Designing an antibody against a DUF1874 protein

The target is a DUF1874 domain-containing protein from Chloroflexota, and the sequence used may be just one domain of it. The site is mostly loops, with some helix and strand, and the binder is an antibody Fv.

Target: MTTYLGNALSLNMFDIGADGLQIDIRPILPAEIPADAISIIGHEDMAALVARVLGRVVYVNRESVTLTQGDILFVAQYRGPRLAAGETQLPSGAKLEFYRVTTKRSS

Starting design: VH: EVQLVESGGGLVQPGRSLRLSCAASGFTFSLYSMHWARQVPGKGLEWVSGINSDGSLTEYADSVKGRFAMSRDNAKNSLYLEMNSLRTEDTALYYCAKGDVTKGSRQSLVLAVWGQGTTVTVSS VL: DIQMTQSPSSLSASVGDRVTITCRASQSVNSYLSWYQQKPGKAPKLLINSAKFLQSGVPPWFSGSGSGTDFTLTISSLQPEDFATYYCQQSRRRPFTFGQGTKVEIK

Folding the sequences together gives this model.
Amino acid sequence: MTTYLGNALSLNMFDIGADGLQIDIRPILPAEIPADAISIIGHEDMAALVARVLGRVVYVNRESVTLTQGDILFVAQYRGPRLAAGETQLPSGAKLEFYRVTTKRSS
Amino acid sequence: EVQLVESGGGLVQPGRSLRLSCAASGFTFSLYSMHWARQVPGKGLEWVSGINSDGSLTEYADSVKGRFAMSRDNAKNSLYLEMNSLRTEDTALYYCAKGDVTKGSRQSLVLAVWGQGTTVTVSS
Amino acid sequence: DIQMTQSPSSLSASVGDRVTITCRASQSVNSYLSWYQQKPGKAPKLLINSAKFLQSGVPPWFSGSGSGTDFTLTISSLQPEDFATYYCQQSRRRPFTFGQGTKVEIK
């Protein structure tokens, strides 16, 4: 099982196969994000905001991944005004929400 | 300062059961995946099983799937391996290991810290 | 399963020698490869993560290289404390398979 921390969710991240895939998405608290999750956050501004919320370093990694069964993706979702270049603080009225994403083969 | 101490190994007959424990200290146990690995005499290292940080997902090597059950108690900083239907080929030194990711932009999951192991011998 | 094949299985070397150990994966593991050192009677110790990044406290005469299927651990000047068995491990796909090990012995 490999655990990832990212800032986006797209179908390209999954090996869906002919039998389909069930995807479970659940909200979670920042304190529940595993410390051994591999970062796949691609932008320095987003990584800095997530790091501030989590209270630990979050590295930038622009490589694509495909989740396989048994992998877990944590998604940091930003809701708010577009971040200015170099912005590392959460703008007033913005939110950073976290979700846990898992998969199960359709039977 | 990270310490992992395995216990519960011993000599058992084939078909019997044994439960291994691993006591963890020096880190926030509930934030890390935990793993069991073993070293069979005359062979190298083999990954046995893994459990995610909250215990909701477990995975097993094919050689032990259906016979071994891994669990954790985050309140007690403890990891467990219940081994059922033991076979002579399960004879090994069993290690508890802490999962981690490394610094930098190109991270990978590693078994960052290992215990000293507990010996399981399955013999008639 | 991804098979990991190390070469050589053992070698004899003198203090100061350059030692090269190779690890080949049966399919691509990208950079998800680690090197471990194990001394007799001791637990394995992580040396190198992500193919080439040294763990904290690892001497600078260790280095790693490679990606995909072919990986190399190099000890540029062998020291007395480096006589040990070395294992590679892939962590791209379960099961997280190890190489069979390379024993480095004093000549």
């Amino acid at each position: 099982m490999t655990t990832y921390l990212g800032n986006a969710l797209s179908l390209n991240m999954f090996d869906i196969g002919a039998d389909g895939l069930q995807i479970d998405i659940r909200p979670i608290l920042p304190a529940e994000i595993p410390a051994d999750a591999i970062s796949i956050i691609g932008h320095e501004d987003m990584a800095a905001l997530v790091a501030r919320v989590l209270g630990r370093v979050v590295y930038v990694n622009r490589e694509s991944v495909t989740l396989t069964q048994g992998d877990i993706l944590f998604v940091a979702q930003y809701r708010g005004p577009r971040l200015a270049a170099g912005e590392t603080q959460l703008p007033s009225g913005a939110k950073l929400e976290f979700y846990r994403v898992t998969t199960k083969r359709s039977s | 300062e990270v310490q992992l101490v395995e216990s519960g190994g011993g000599l058992v007959q084939p078909g019997r059961s044994l439960r291994l424990s691993c006591a963890a200290s020096g880190f926030t146990f509930s934030l890390y995946s935990m793993h069991w690995a073993r070293q069979v005499p005359g062979k190298g290292l083999e990954w046995v099983s893994g459990i995610n940080s909250d215990g909701s997902l477990t995975e097993y090597a094919d050689s032990v799937k259906g016979r071994f059950a891994m669990s954790r108690d985050n309140a007690k900083n403890s990891l467990y391996l219940e081994m059922n239907s033991l076979r002579t080929e399960d004879t090994a030194l069993y290690y508890c290991a802490k999962g981690d990711v490394t610094k930098g932009s190109r991270q990978s999951l590693v078994l960052a810290v290992w215990g000293q192991g507990t010996t399981v011998t399955v013999s008639s | 399963d991804i098979q990991m094949t190390q070469s050589p299985s053992s070698l004899s070397a003198s203090v100061g020698d350059r030692v090269t150990i190779t690890c080949r994966a049966s399919q691509s593991v990208n950079s998800y490869l680690s090197w471990y050192q194990q001394k007799p009677g001791k637990a394995p110790k992580l040396l190198i993560n992500s193919a080439k990044f040294l763990q904290s406290g690892v001497p600078p005469w260790f280095s790693g290289s490679g990606s995909g299927t072919d990986f190399t651990l190099t000890i540029s000047s062998l020291q007395p404390e480096d006589f040990a068995t070395y294992y590679c491990q892939q962590s791209r796909r379960r099961p997280f398979t190890f190489g069979q090990g390379t024993k480095v012995e004093i000549k």

Heavy-chain residues are marked H: and light-chain residues L:, while unprefixed residues belong to the target. Numbering runs sequentially along each chain and follows no antibody scheme. All structures and outcomes here come from calculation, not from measurement.

The site takes in the N-terminus, the stretch from Ala31 to Ser39, a loop around Asn61, and Gly70, Ile72 and Arg100. Each round mutates the running best, initially the starting design, and is compared with it.

1. H:Leu31→Ser/L:Arg94→Ile gives a much poorer predicted binder, with no reliable pose. H:Leu31, in CDR-H1, normally rests on Ala35, while L:Arg94, in CDR-L3, lies against Met1, hydrogen-bonds to Thr2 and forms a salt bridge with Asp71. Serine offers less packing surface and isoleucine has no polar side-chain groups, so either could be responsible.

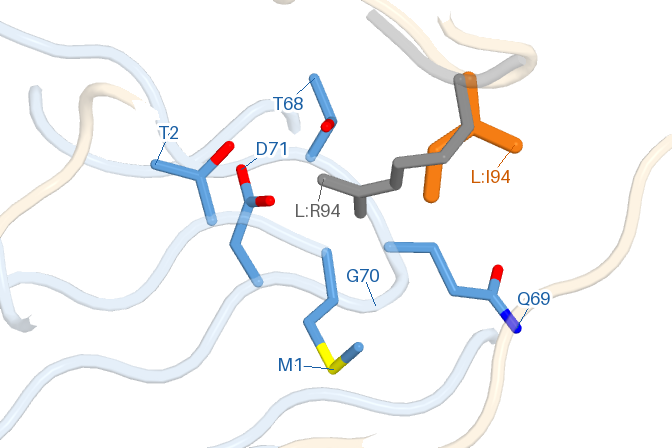
L:Arg94→Ile overlaid on the earlier pose near Met1, Thr2 and Asp71, with the old side chain gray, the new one orange and the target blue. Dashes in these pictures mark polar contacts in a single prediction; a bond that most other predictions lack is treated as absent in the text.

2. H:Tyr32→Asn/H:Ser33→Glu is strongly disfavored by the calculation, which finds no dependable pose. The tyrosine covers Ala35 and Asp36, and the serine hydrogen-bonds to Asp36 through both backbone and side chain. Removing the ring while placing a negative charge beside that aspartate probably suits this patch badly.

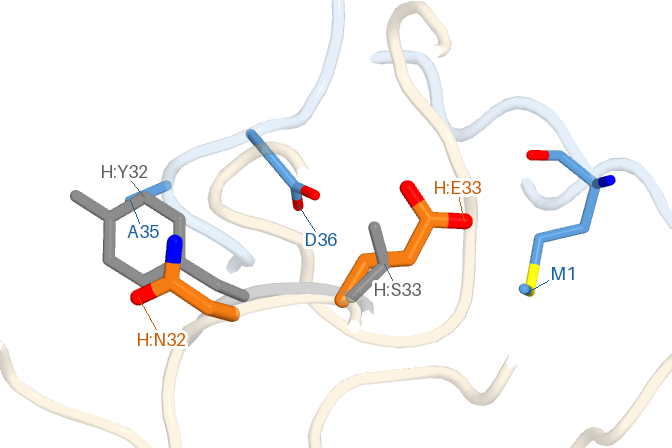
H:Tyr32→Asn/H:Ser33→Glu overlaid on the earlier pose beside Ala35 and Asp36.

3. With H:Gly99→Ala/L:Arg94→Met, computed binding goes up, and this becomes the running best. H:Ala99, in CDR-H3, only grazes Asp36, as the glycine did. The methionine keeps the packing on Met1 but gives up the bonds to Thr2 and Asp71, and CDR-H2 loses some contact with Met1 and Ile72. The contacts do not explain the gain, though alanine may stiffen its loop.

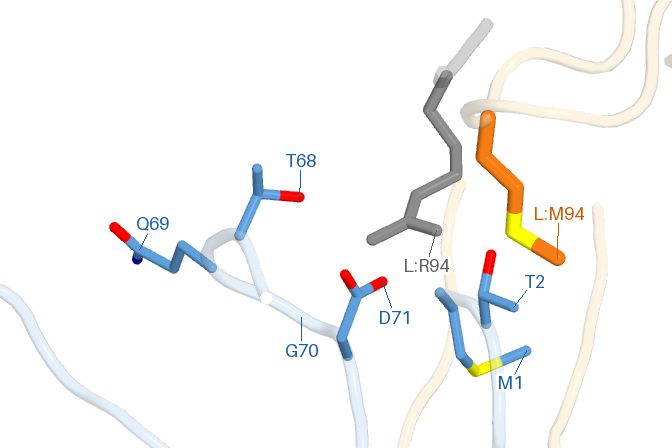
L:Arg94→Met near Met1, Thr2 and Asp71.

4. H:Leu57→Asn/H:Lys103→Arg is favored by the calculation and is carried forward. In CDR-H2, the leucine lay on Met1 and Ile72, whereas the asparagine lies on Met1 and Gly70 and hydrogen-bonds to the Gly70 backbone. H:Arg103, in CDR-H3, rests on Tyr59 just as the lysine did. An amide suits exposed backbone, so the new bond is a plausible cause, but the arginine may also contribute.

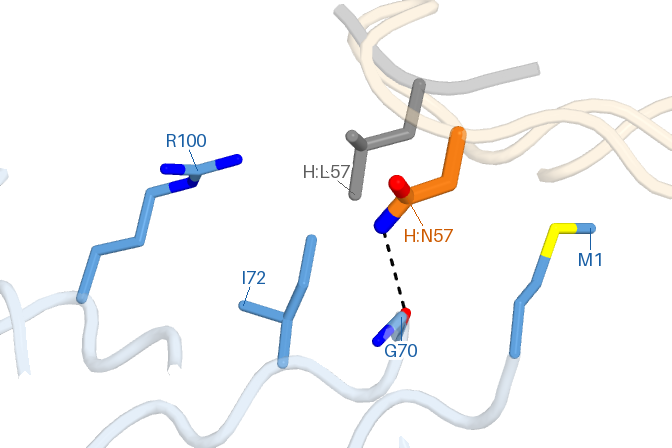
H:Leu57→Asn beside Met1, Gly70 and Ile72.

5. H:Tyr32→Asp/H:Ser108→Leu sends computed binding sharply down and leaves the pose uncertain. H:Ser108, in CDR-H3, only brushed Ile38. As in round 2, the ring over Ala35 and Asp36 is gone, and here its replacement may also repel Asp36.

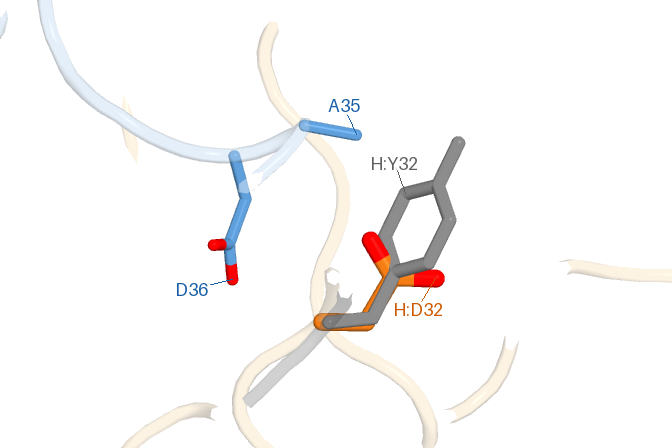
H:Tyr32→Asp overlaid on the earlier pose beside Ala35 and Asp36.

6. H:Ser105→Thr/L:Arg93→Lys leaves computed binding about level, so the running best stands. The serine's backbone hydrogen bond to Asn61 gives way to a faint threonine contact with Val60 and Asn61, which suggests that the bond is dispensable. Neither residue at L:93 engages the target consistently.

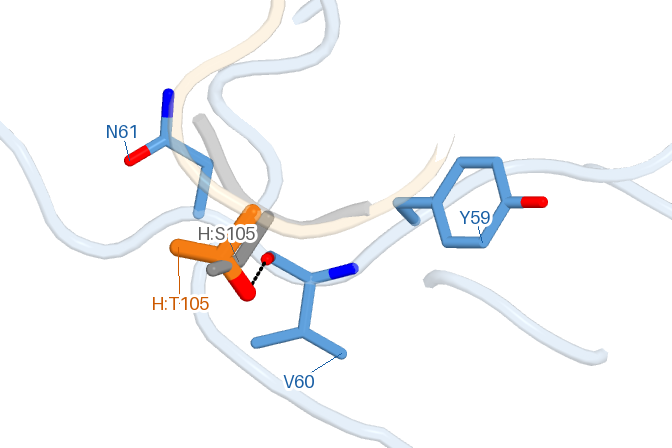
H:Ser105→Thr beside Val60 and Asn61.

7. H:Leu31→Met/H:Ser53→Thr/H:Asn57→Leu/H:Leu109→Pro is a far poorer predicted binder, and its pose shifts. The methionine keeps the backbone bond to Ala35 but packs on Pro34 and Ala35 in place of Glu32, while the threonine stays on Pro34. H:Leu57 exchanges the Gly70 bond for packing on Ile72, and the proline touches Ile38 where H:Leu109 touched Asp36. H:Asp54 also loses its salt bridge with Arg100, so the damage may be spread across several loops.

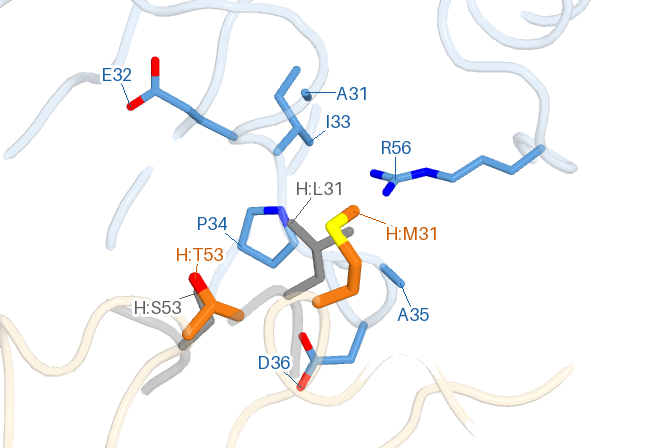
H:Leu31→Met/H:Ser53→Thr beside Glu32, Pro34 and Ala35.

8. The calculation heavily disfavors H:Asn52→Leu/H:Gly104→Asp/H:Ser105→Met/H:Gln107→Asn and cannot place it with confidence. In the running best, H:Asn52 sits on Met1, H:Gly104 skims Tyr59, H:Ser105 bonds to Asn61, and H:Gln107 packs on Ile38 while bonding to the Ser39 backbone. Replacing glycine may restrict the turn of CDR-H3, but no single cause can be picked out.

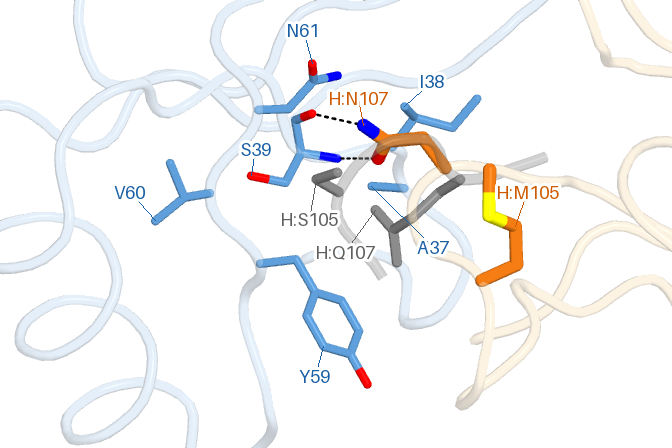
H:Ser105→Met/H:Gln107→Asn near Ile38, Ser39 and Asn61.

9. For H:Ala99→Leu/H:Arg103→Lys/H:Gln107→Asn/H:Ser108→Asn, computed binding falls steeply. Yet H:Asn107 retains the Ile38 and Ser39 contacts and adds Tyr59, and the lysine gains a backbone bond with Tyr59. H:Leu99 still only grazes Asp36, H:Asn108 has no lasting contact, and H:Leu109 moves from Asp36 to Ile38. These changes hardly account for the drop, although a similar move at H:109 accompanies round 7.

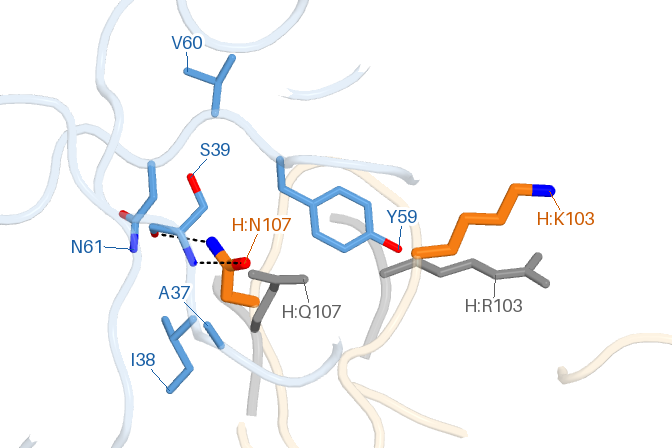
H:Arg103→Lys/H:Gln107→Asn near Ile38, Ser39 and Tyr59.

10. H:Asn57→Phe/H:Gly104→Asp/H:Ser105→Thr/L:Tyr32→Lys yields a much poorer predicted binder without a trustworthy pose. Phenylalanine cannot supply the side-chain bond to Gly70, and the glycine near Tyr59 is again replaced. L:Tyr32, in CDR-L1, had only a marginal contact with Glu63. The threonine, tolerated in round 6, is a less likely culprit.

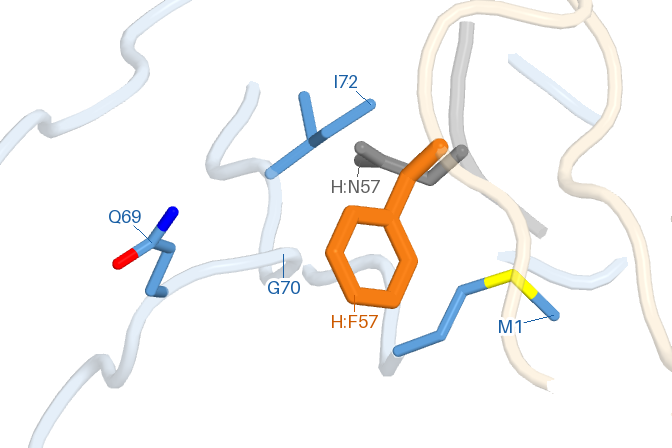
H:Asn57→Phe near Met1, Gly70 and Ile72.

11. H:Leu31→Tyr/H:Asn57→Ser is strongly disfavored, and no convincing pose emerges. Tyrosine may fit poorly where the leucine sits against Glu32 and Ala35. Serine can form hydrogen bonds, but may be too short to both cover Met1 and reach Gly70.

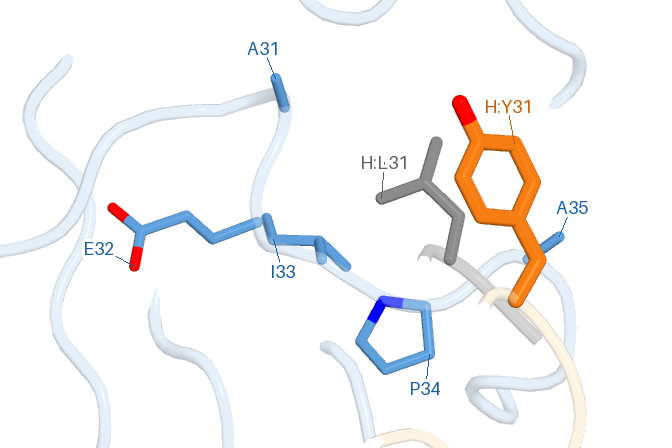
H:Leu31→Tyr beside Glu32, Pro34 and Ala35.

12. Computed binding plunges with H:Leu31→Asn/H:Asp100→Glu/H:Val101→Phe/H:Arg103→Lys, and the pose is unresolved. H:Asp100 lay at the fringe of Ala35 and Asp36, H:Val101 against Asp36, and H:Arg103 on Tyr59. Larger side chains may crowd Asp36, while asparagine removes the nonpolar surface beside Glu32.

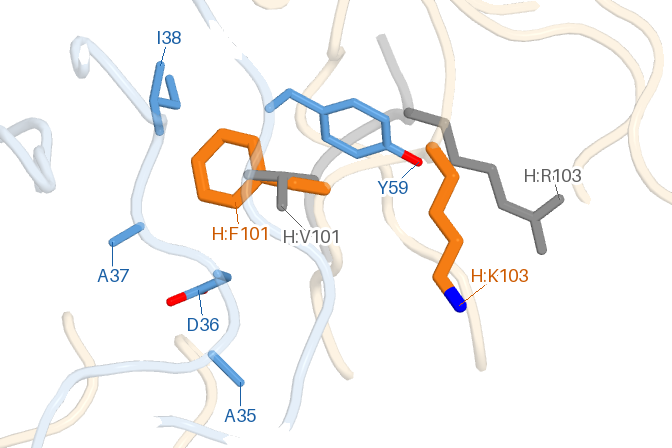
H:Val101→Phe/H:Arg103→Lys overlaid on the earlier pose near Asp36, Ile38 and Tyr59.

13. H:Asn52→Thr/H:Asp54→Ile makes a far poorer predicted binder. The threonine adds Ile72 to the Met1 contact, and the isoleucine packs on Ile72 and Arg100. However, the salt bridge to Arg100 disappears, along with the hydrogen bond from H:Ser56 to that arginine and the packing of H:Asn57 on Met1. Nonpolar contact seems a poor substitute for the arginine's polar partners.

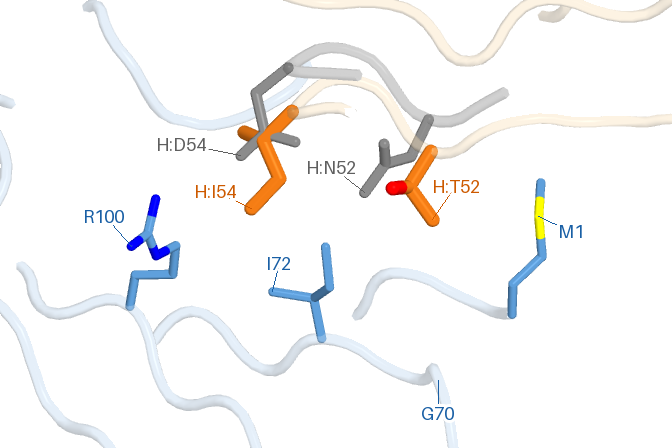
H:Asn52→Thr/H:Asp54→Ile near Met1, Ile72 and Arg100.

14. H:Tyr32→Leu/H:Ser53→Tyr/H:Arg103→Lys/H:Arg106→Lys is disfavored by a wide margin. The leucine still covers Ala35 and Asp36, H:Lys103 stays on Tyr59, and H:Lys106 skims Glu63 where the arginine had no stable partner. H:Tyr53 reaches beyond Pro34 to Ile72 and Phe74 and bonds to Arg100. Its bulk may displace its neighbors, since H:Asn52 leaves Met1, H:Ser56 loses its bond to Arg100 and H:Asn57 its bond to Gly70.

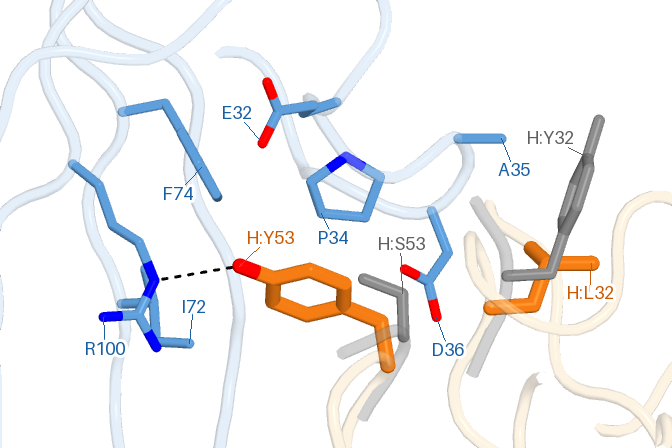
H:Tyr32→Leu/H:Ser53→Tyr near Pro34, Asp36, Ile72 and Arg100.

15. H:Ser105→Thr/H:Ser108→Gln/L:Asn30→Ser/L:Met94→Arg is a better predicted binder and takes over as the running best. The threonine packs on Asn61 in place of the serine's backbone bond, and the restored arginine hydrogen-bonds to the Met1 backbone where methionine only packed. Neither H:Gln108 nor L:Ser30 holds a steady contact. Given round 6, the threonine alone is unlikely to explain the gain, and the other mutations cannot be separated.

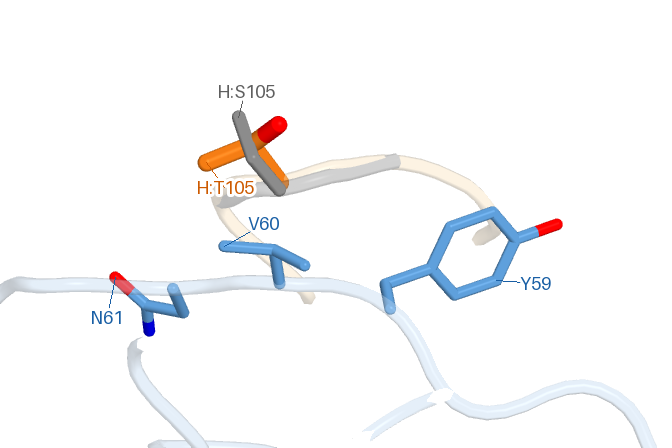
H:Ser105→Thr beside Val60 and Asn61.

16. H:Gly104→Trp/H:Leu109→Asn lowers computed binding greatly. Neither new side chain settles on the target, so the light contact with Tyr59 and the packing on Asp36 are lost. Although H:Arg103 gains a backbone bond with Tyr59, H:Arg106 loses the salt bridge it has with Glu63 in the running best, and H:Gln107 leaves Ile38 and Ser39. This suggests a change in the shape of CDR-H3.

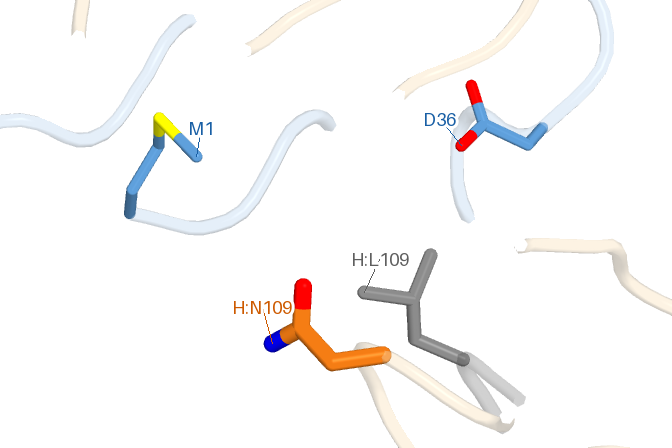
H:Leu109→Asn near Met1 and Asp36.

17. The calculation strongly disfavors H:Ser33→Tyr/H:Asp100→Asn and offers no reliable pose. H:Asp100 was only lightly in contact with Ala35 and Asp36, whereas the serine bonded directly to Asp36. Tyrosine, like glutamate in round 2, is probably too long to put a hydrogen-bond donor in the same place.

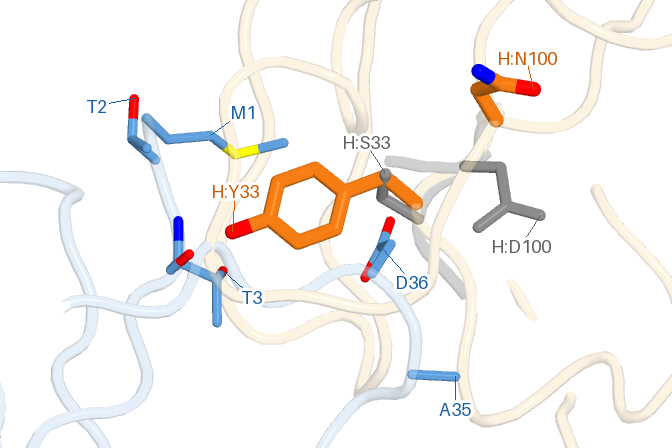
H:Ser33→Tyr/H:Asp100→Asn overlaid on the earlier pose near Ala35 and Asp36.

The best design overall comes from round 15 and is a far better predicted binder than the start, with a confidently modelled interface. Its net changes are H:Leu57→Asn/H:Gly99→Ala/H:Lys103→Arg/H:Ser105→Thr/H:Ser108→Gln/L:Asn30→Ser.

Final design: VH: EVQLVESGGGLVQPGRSLRLSCAASGFTFSLYSMHWARQVPGKGLEWVSGINSDGSNTEYADSVKGRFAMSRDNAKNSLYLEMNSLRTEDTALYYCAKADVTRGTRQQLVLAVWGQGTTVTVSS VL: DIQMTQSPSSLSASVGDRVTITCRASQSVSSYLSWYQQKPGKAPKLLINSAKFLQSGVPPWFSGSGSGTDFTLTISSLQPEDFATYYCQQSRRRPFTFGQGTKVEIK

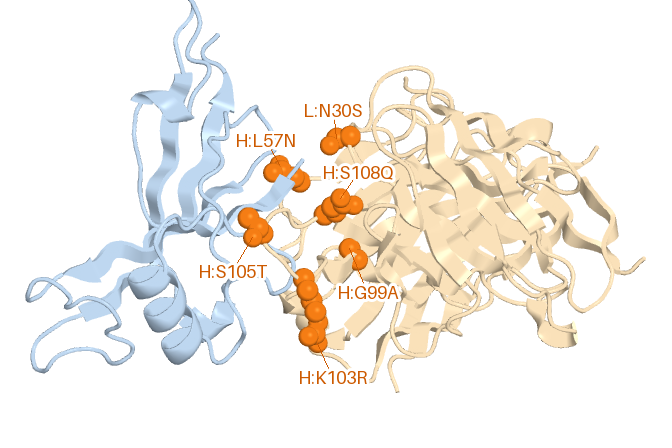
The final complex, with the target pale blue, the binder pale orange and side chains that differ from the start as orange spheres.

No mutation is tested alone, so what this target wants is inferred from combinations. From Glu32 to Asp36, the predictions favor leucine at H:31, an aromatic cover at H:32, a small hydroxyl at H:33 and aliphatic packing from H:Val101 and H:Leu109. CDR-H2 does best with a small residue at H:53, an acid at H:54 and serine at H:56 to meet Arg100, and asparagine at H:57 for the Gly70 backbone. Met1 is held by H:Asn52, H:Asn57, H:Glu59 and L:Arg94, although methionine also serves at L:94. In CDR-H3, the favored arrangement keeps glycine at H:104 and sets H:Arg103 on Tyr59, H:Thr105 on Asn61, H:Arg106 against Glu63 and H:Gln107 along Ile38 and Ser39.

The predictions argue against acids at H:32 or H:33, bulk at H:33, H:53 or H:104, and trading the polar partners of Arg100 for nonpolar packing. They favor modest changes that leave the neighboring contacts in place.